# Side-chain replacements in a minibinder against an HPr family phosphocarrier protein

Target sequence: ATGVADPHADERELRGGDAVERSAVLVNASGLHARPAAELVTRASRFQADVTVNGVDAKSLLRIMGLGLGIGSTVSLMATGPDAQQAVDDLVELIEGGFGEGVAAPQG

Starting binder sequence: DEDEDEDDEDDEIEEELKAIVKRIKRLIRELIEDDEEDGDGDVLRHVYKIVRKLADGEYDPDEEEEIYFIFRALLRELRELLRERRR

This is the structural model for those sequences.
Amino acid sequence: ATGVADPHADERELRGGDAVERSAVLVNASGLHARPAAELVTRASRFQADVTVNGVDAKSLLRIMGLGLGIGSTVSLMATGPDAQQAVDDLVELIEGGFGEGVAAPQG
Amino acid sequence: DEDEDEDDEDDEIEEELKAIVKRIKRLIRELIEDDEEDGDGDVLRHVYKIVRKLADGEYDPDEEEEIYFIFRALLRELRELLRERRR
């Protein structure tokens, strides 16, 4: 990231419109356990964009569960495609809402 | 190691969970044994542990049907992965 940016990025089109990146923190006690992982995958699959979570395909339940992320972990979302911004916004809202698990309830 | 019989009608979904867990475990083991060192092995081992913990009752009873649905989705992905490797 050292200013090798755009040689003339053809000033008319691109300016970074390729990828949307956002971070969110897991706040539900289960983190990306089985049910939250499935919900995230289902939501991501509703969009045309290609979405990844920590570099992992967000549309693969196997791989999302394989991340093993727990409460307090930061997830890094990246999306590209025609509805990438909306996909990221929706997933961030899902994550910050705790996947419907009750945000302050540690499992125990 | 063999389940005798659970005539408890309340446990129908629990029996289905046990059956699908056995299938998932078998597929994961086959994928790991067929693995010529691709990167999926770590993911597969991690998912195996999660499935075992869920099968051992680390879930809210109200979540049984949802867990069963999740296991079926996993089974589908694992079967597809195995078929792709065996082409």
């Amino acid at each position: 990231a050292t200013g090798v940016a755009d040689p003339h990025a053809d000033e008319r089109e691109l300016r970074g419109g390729d990828a949307v990146e956002r971070s969110a923190v897991l706040v539900n006690a289960s983190g990306l356990h089985a049910r939250p992982a499935a919900e995230l995958v289902t939501r991501a699959s509703r969009f045309q964009a290609d979405v990844t979570v920590n570099g992992v395909d967000a549309k693969s339940l196997l791989r999302i569960m394989g991340l093993g992320l727990g409460i307090g972990s930061t997830v890094s979302l990246m999306a590209t495609g025609p509805d990438a911004q909306q996909a990221v916004d929706d997933l961030v809202e899902l994550i910050e809402g705790g996947f419907g698990e009750g945000v302050a309830a540690p499992q125990g | 190691d063999e389940d005798e019989d659970e005539d408890d009608e309340d446990d129908e979904i629990e029996e289905e969970l046990k059956a699908i867990v056995k299938r998932i475990k078998r597929l994961i083991r086959e994928l790991i044994e067929d693995d010529e060192e691709d990167g999926d092995g770590d993911v597969l081992r991690h998912v195996y542990k999660i499935v075992r913990k869920l099968a051992d009752g680390e879930y809210d009873p109200d979540e049984e049907e949802e867990i069963y649905f999740i296991f079926r989705a996993l089974l589908r992905e694992l079967r597809e992965l195995l078929r792709e490797r065996r082409r």

The target was an HPr family phosphocarrier protein from Actinomycetota, and the binder had 87 residues. In the starting model, binder helix 2 lay against target L62, R63, M65, G66 and G68. Binder helix 3 covered target S60, L61, L62 and M65 and extended to target A34, R35 and A38. The site thus combined nonpolar side chains, accessible backbone and positively charged arginines.

All structures and outcomes were computed, and statements about binding describe predicted interface quality, untested by experiment. Each variant was compared with its parent, the best design up to that point. Replacements always refer to the binder.

## 1. H46N

Binder H46, in helix 2, rested against target G66 and G68. Its replacement by asparagine was favored by the calculation, and the variant became the parent. N46 kept both contacts and formed a hydrogen bond to the backbone of target G66, which binder V43 now also touched. Glycine leaves the main chain accessible, which probably suited a short polar amide.

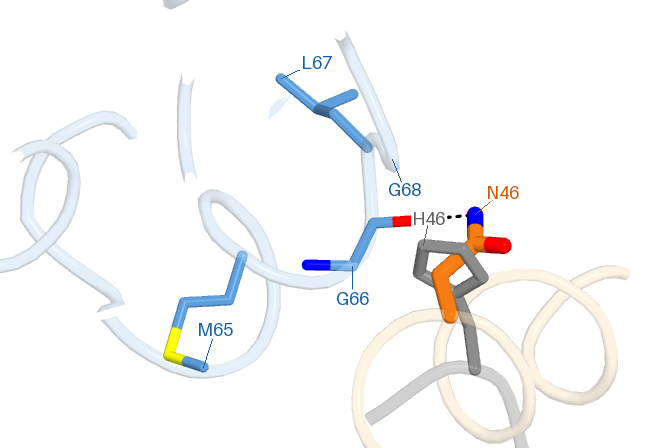
H46N near target M65, G66, L67 and G68, with the old side chain in gray, the new one in orange and target residues in blue. In every panel, a dashed line is a polar contact in that particular model; the discussion ignores those that don't recur across predictions.

## 2. V43M/K53D

In helix 2, binder V43 touched target L62 and G66, whereas K53 had no consistent partner. Predicted binding was stronger, and both replacements were carried forward. M43 retained the valine's contacts and reached target R63, while D53 stayed off the interface. The longer, flexible methionine plausibly covered more surface, although its effect was not separated from the charge reversal at position 53.

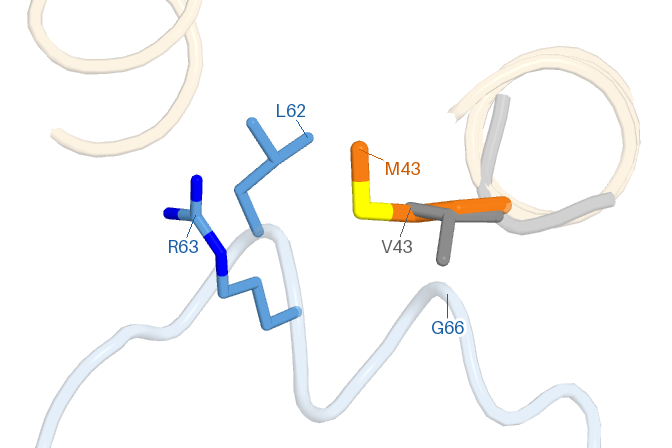
V43M beside target L62, R63 and G66.

## 3. I13L/V21H

Binder I13 and V21 lay in helix 1 without sustained target contact. Predicted binding was essentially unchanged, and the parent was retained. Neither new residue engaged the target, which likely explained the neutral result.

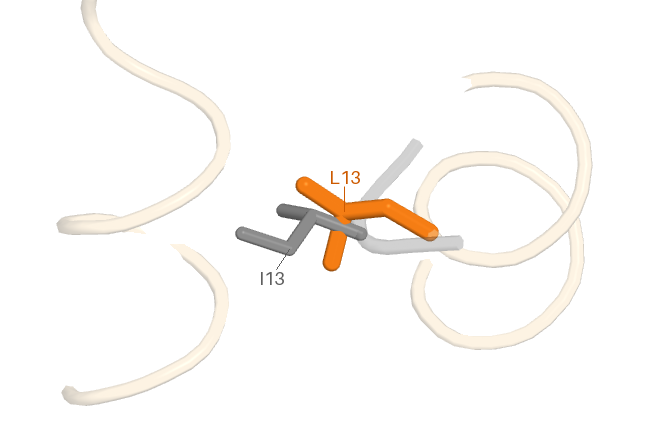
I13L, with no target residue near enough to show.

## 4. V47Q/E66Q

Binder V47 in helix 2 sat against target L62 and M65, and binder E66 in helix 3 against target R35. The calculation strongly disfavored the variant, which was discarded. No reliable binding geometry emerged, so new contacts could not be assigned. A polar amide on a nonpolar patch, the loss of a negative charge beside arginine, or both may have been responsible.

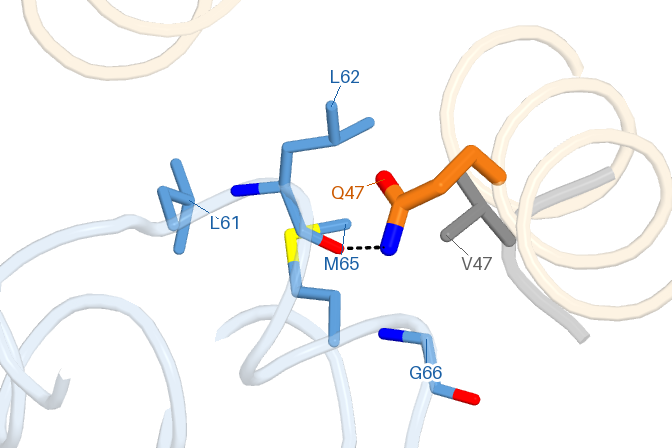
V47Q with target L61, L62, M65 and G66.

## 5. R86N

Binder R86, at the end of helix 3, made no lasting contact with the target. The calculation showed no clear preference, so the parent stood. N86 was likewise uninvolved. Binder I70 regained a contact with target R35 seen in the starting model, without evident benefit.

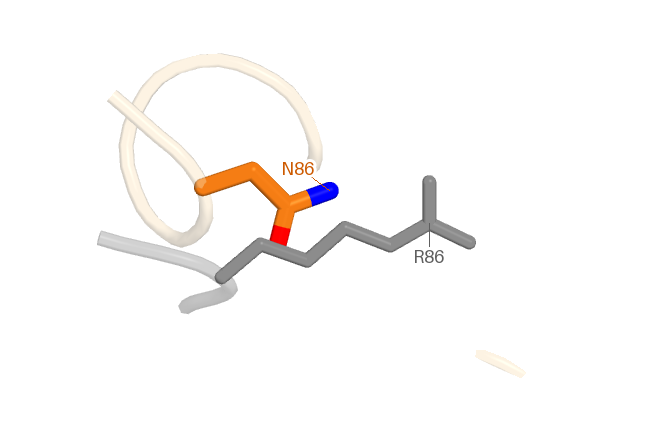
R86N, with no target residue in range.

## 6. D42R/L54A

In helix 2, binder D42 only grazed target G66, and binder L54 only grazed target A34. The pair gave stronger predicted binding and defined the new parent. R42 remained marginal, and A54 had no regular contact. Elsewhere, binder I70 picked up target R35, while binder L74 lost target L61. These shifts did not clearly explain the gain, and neither replacement was tested alone.

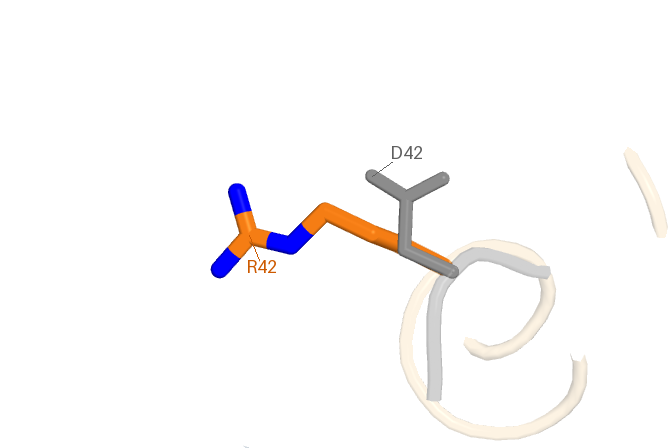
D42R, with no target residue close enough to draw.

## 7. M43H/A73L

Binder M43 spanned target L62, R63 and G66, while binder A73 in helix 3 brushed target L61. Predicted binding was weaker, and the variant was dropped. H43 touched only target G66, L73 remained peripheral, and binder E63 no longer packed against target R35. Like the earlier valine, histidine covered less of this surface than methionine, a plausible cause, though A73L may have contributed.

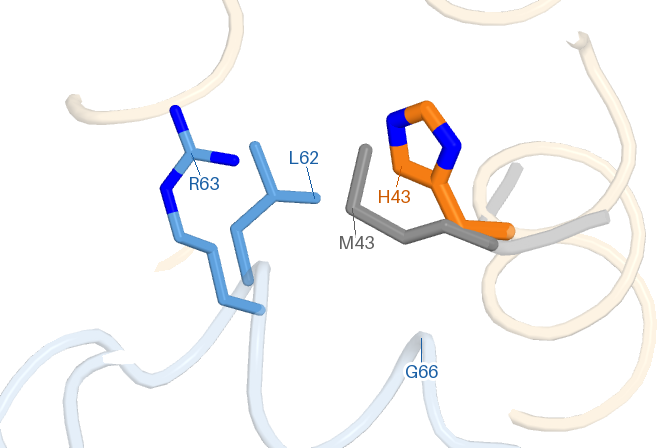
M43H alongside target L62, R63 and G66.

## 8. I70T

Binder I70, in helix 3, contacted target A34, R35 and A38. This single replacement was disfavored by the calculation and was not kept. T70 still touched both alanines but exchanged target R35 for L61, and binder E63 lost its packing and salt bridge with target R35. The larger, nonpolar isoleucine probably supported the arginine's aliphatic stem and helped position it for charge pairing.

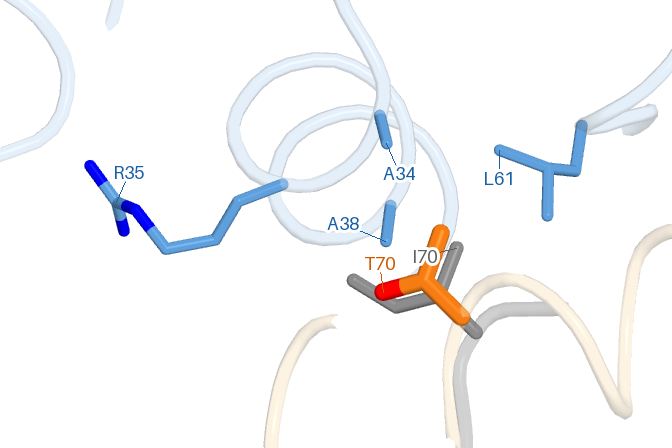
I70T among target A34, R35, A38 and L61.

## 9. K25M/G41A

Neither binder K25 in helix 1 nor G41 in helix 2 had a stable target partner. The variant was computed to be about level with the parent, which remained in place. Both new residues stayed outside the interface. Binder E66 lost a salt bridge to target R35, suggesting that this particular pairing was dispensable.

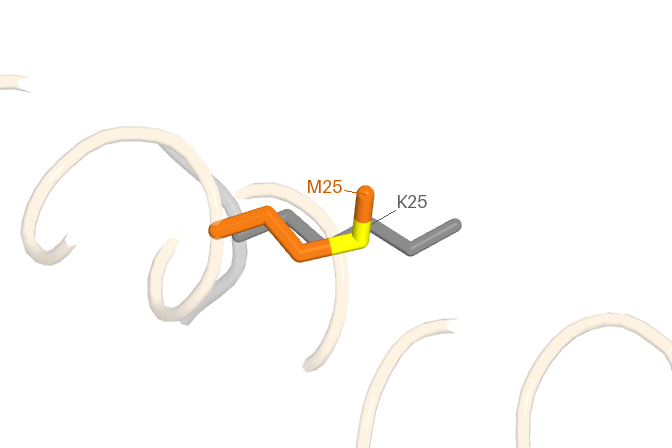
K25M, with no target residue nearby.

## 10. E4D/G57T

Binder E4 and G57 occupied loops and made no persistent target contact. Replacing them left predicted binding about the same, and the parent was kept. D4 and T57 formed no steady contacts either, consistent with these positions contributing little to recognition.

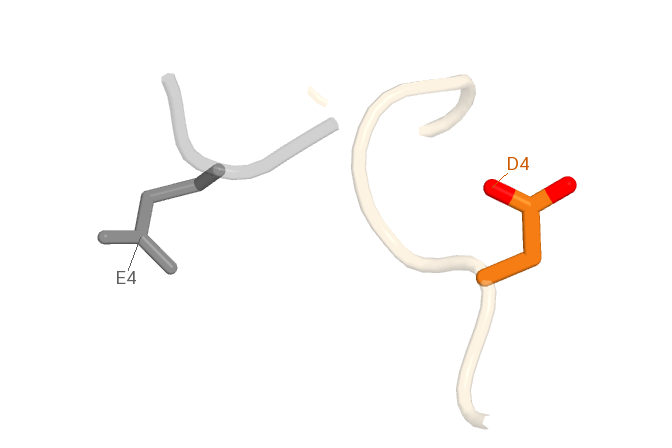
E4D, with the old binder superimposed on the new pose and no target residue close enough to show.

## 11. E63R/L74F

In helix 3, binder E63 formed a salt bridge with target R35, and binder L74 lay on target L62 and M65. Predicted binding was much weaker, and neither replacement was adopted. R63 still touched target R35, but now brought two positive charges together. F74 contacted target L61 and L62 but not M65, and binder I50 gained target A34. Charge repulsion and a poorly fitting ring were both plausible causes.

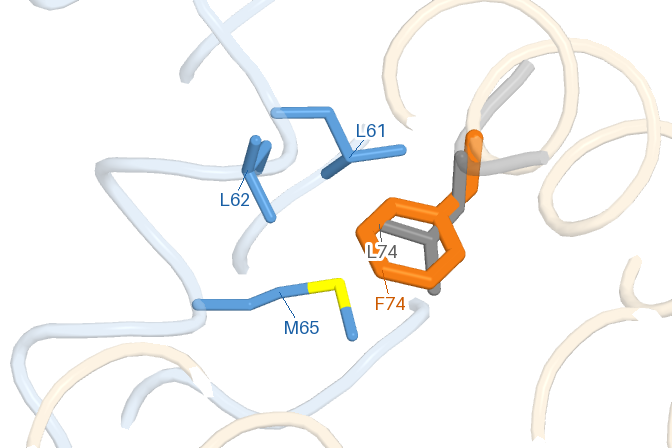
L74F next to target L61, L62 and M65.

## 12. L74I/L78F

Binder L74 and L78, a turn apart in helix 3, both touched target L62, and the former also met target M65. The pair was heavily disfavored by the calculation and set aside. I74 kept its partners and added target L61, but F78 only skimmed target L62. Binder E66 lost its packing against target R35, as did binder E77 against target L61, while binder I50 gained target A34. Both replacements were hydrophobic, so shape probably mattered at one or both positions.

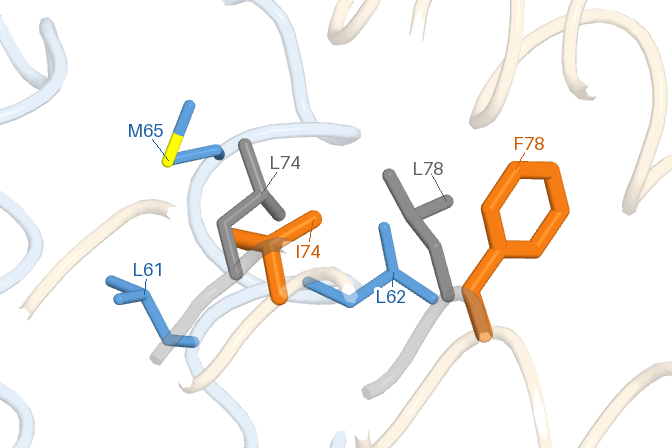
L74I/L78F with target L61, L62 and M65.

## 13. E63R/E77D

Binder E63 paired with target R35. Binder E77, further along helix 3, hydrogen-bonded to target S60 and to the backbone of target L61 and L62. The variant had weaker predicted binding and did not displace the parent. R63 again faced a like charge, and D77 kept only the packing and backbone bond with target L62. New contacts from binder I50 to target A34 and binder I67 to target R35 did not compensate. Aspartate, one methylene shorter, probably could not reach the full network, but its cost could not be separated from that of E63R.

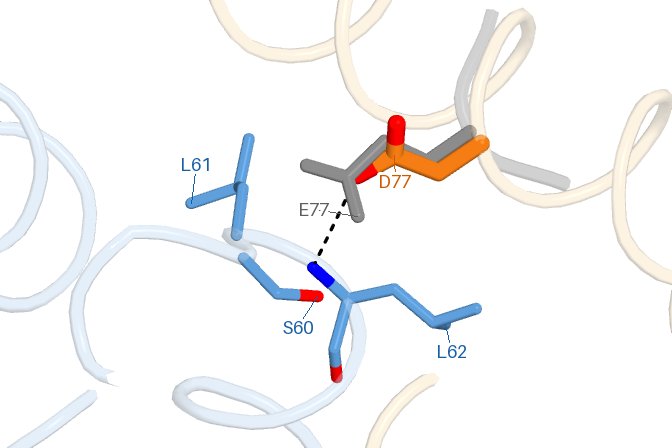
E77D near target S60, L61 and L62.

## 14. D62Q

Binder D62, in helix 3, had no regular target contact. Removing its charge made little difference to the calculation, and the parent was unchanged. Q62 also found no partner. Binder E63 lost its packing against target R35 but not its salt bridge, which may have been the more important interaction.

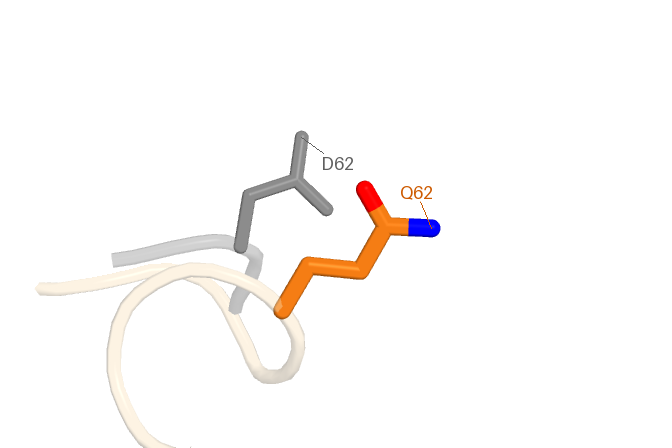
D62Q, with no target residue within drawing distance.

## 15. I70L/L74Y

Binder I70 lay against target A34, R35 and A38, and binder L74 against target L62 and M65. Predicted binding was far weaker, and the variant was rejected. The binder could not be placed with confidence, leaving no contacts to interpret. Together with the earlier changes at these positions, the result suggested a surface sensitive to side-chain shape, without showing which replacement cost more.

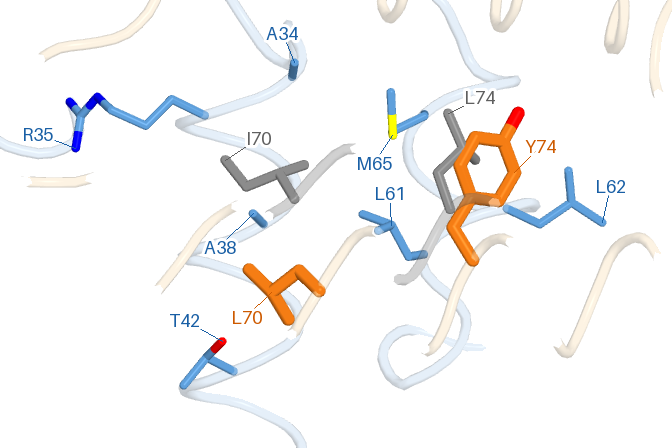
I70L/L74Y with target A34, R35, A38, T42, L61, L62 and M65.

## 16. D34E

Binder D34, in helix 1, did not steadily engage the target. The replacement was neutral in the calculation and was not carried forward. E34 preserved the charge and stayed off the interface, so it probably altered little.

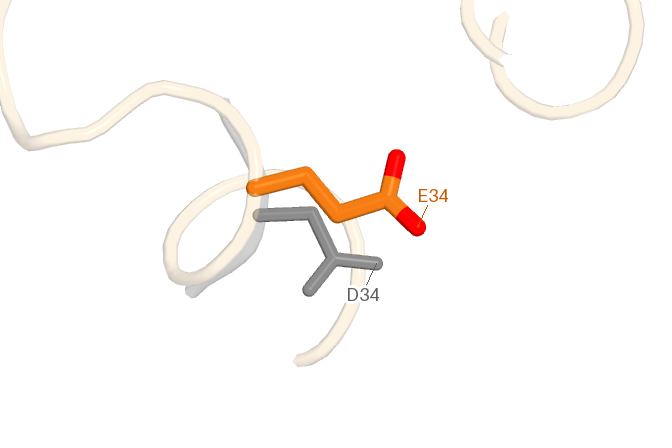
D34E, with no target residue near enough to include.

## The resulting design

The best design was variant 6, which carried D42R/V43M/H46N/K53D/L54A. Its predicted binding was much stronger than that of the starting design, and its interface was modelled with confidence.

Final binder sequence: DEDEDEDDEDDEIEEELKAIVKRIKRLIRELIEDDEEDGDGRMLRNVYKIVRDAADGEYDPDEEEEIYFIFRALLRELRELLRERRR

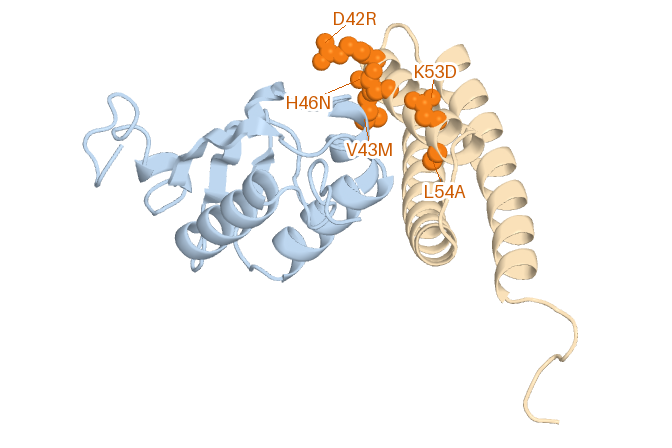
The whole final complex, with the target in pale blue, the binder in pale orange and side chains that differ from the start as orange spheres.

## What the predictions favored

The predictions favored aliphatic side chains over target L62 and M65, supplied by binder V47, I50, L74 and L78, with a flexible methionine at binder position 43 extending to target R63. Near target A34, R35 and A38, isoleucine was preferred to threonine at binder position 70, and binder F71 added contact with target A34.

Polar interactions bordered this core. Binder N46 offered a short amide to the backbone of target G66, and binder E77 had the length to bond with target S60 and the adjacent backbone. Acidic binder E63 and E66 complemented target R35. Changes confined to positions away from the interface were neutral, and the benefit of D42R/L54A remained unexplained.

On the binder, the predictions argued against positive charge at 63, polar residues at 43, 47 or 70, a shorter acid at 77, and aromatic or differently branched residues in place of the leucines at 74 and 78. Of these, only I70T was tested alone, so the other cautions rested on paired replacements.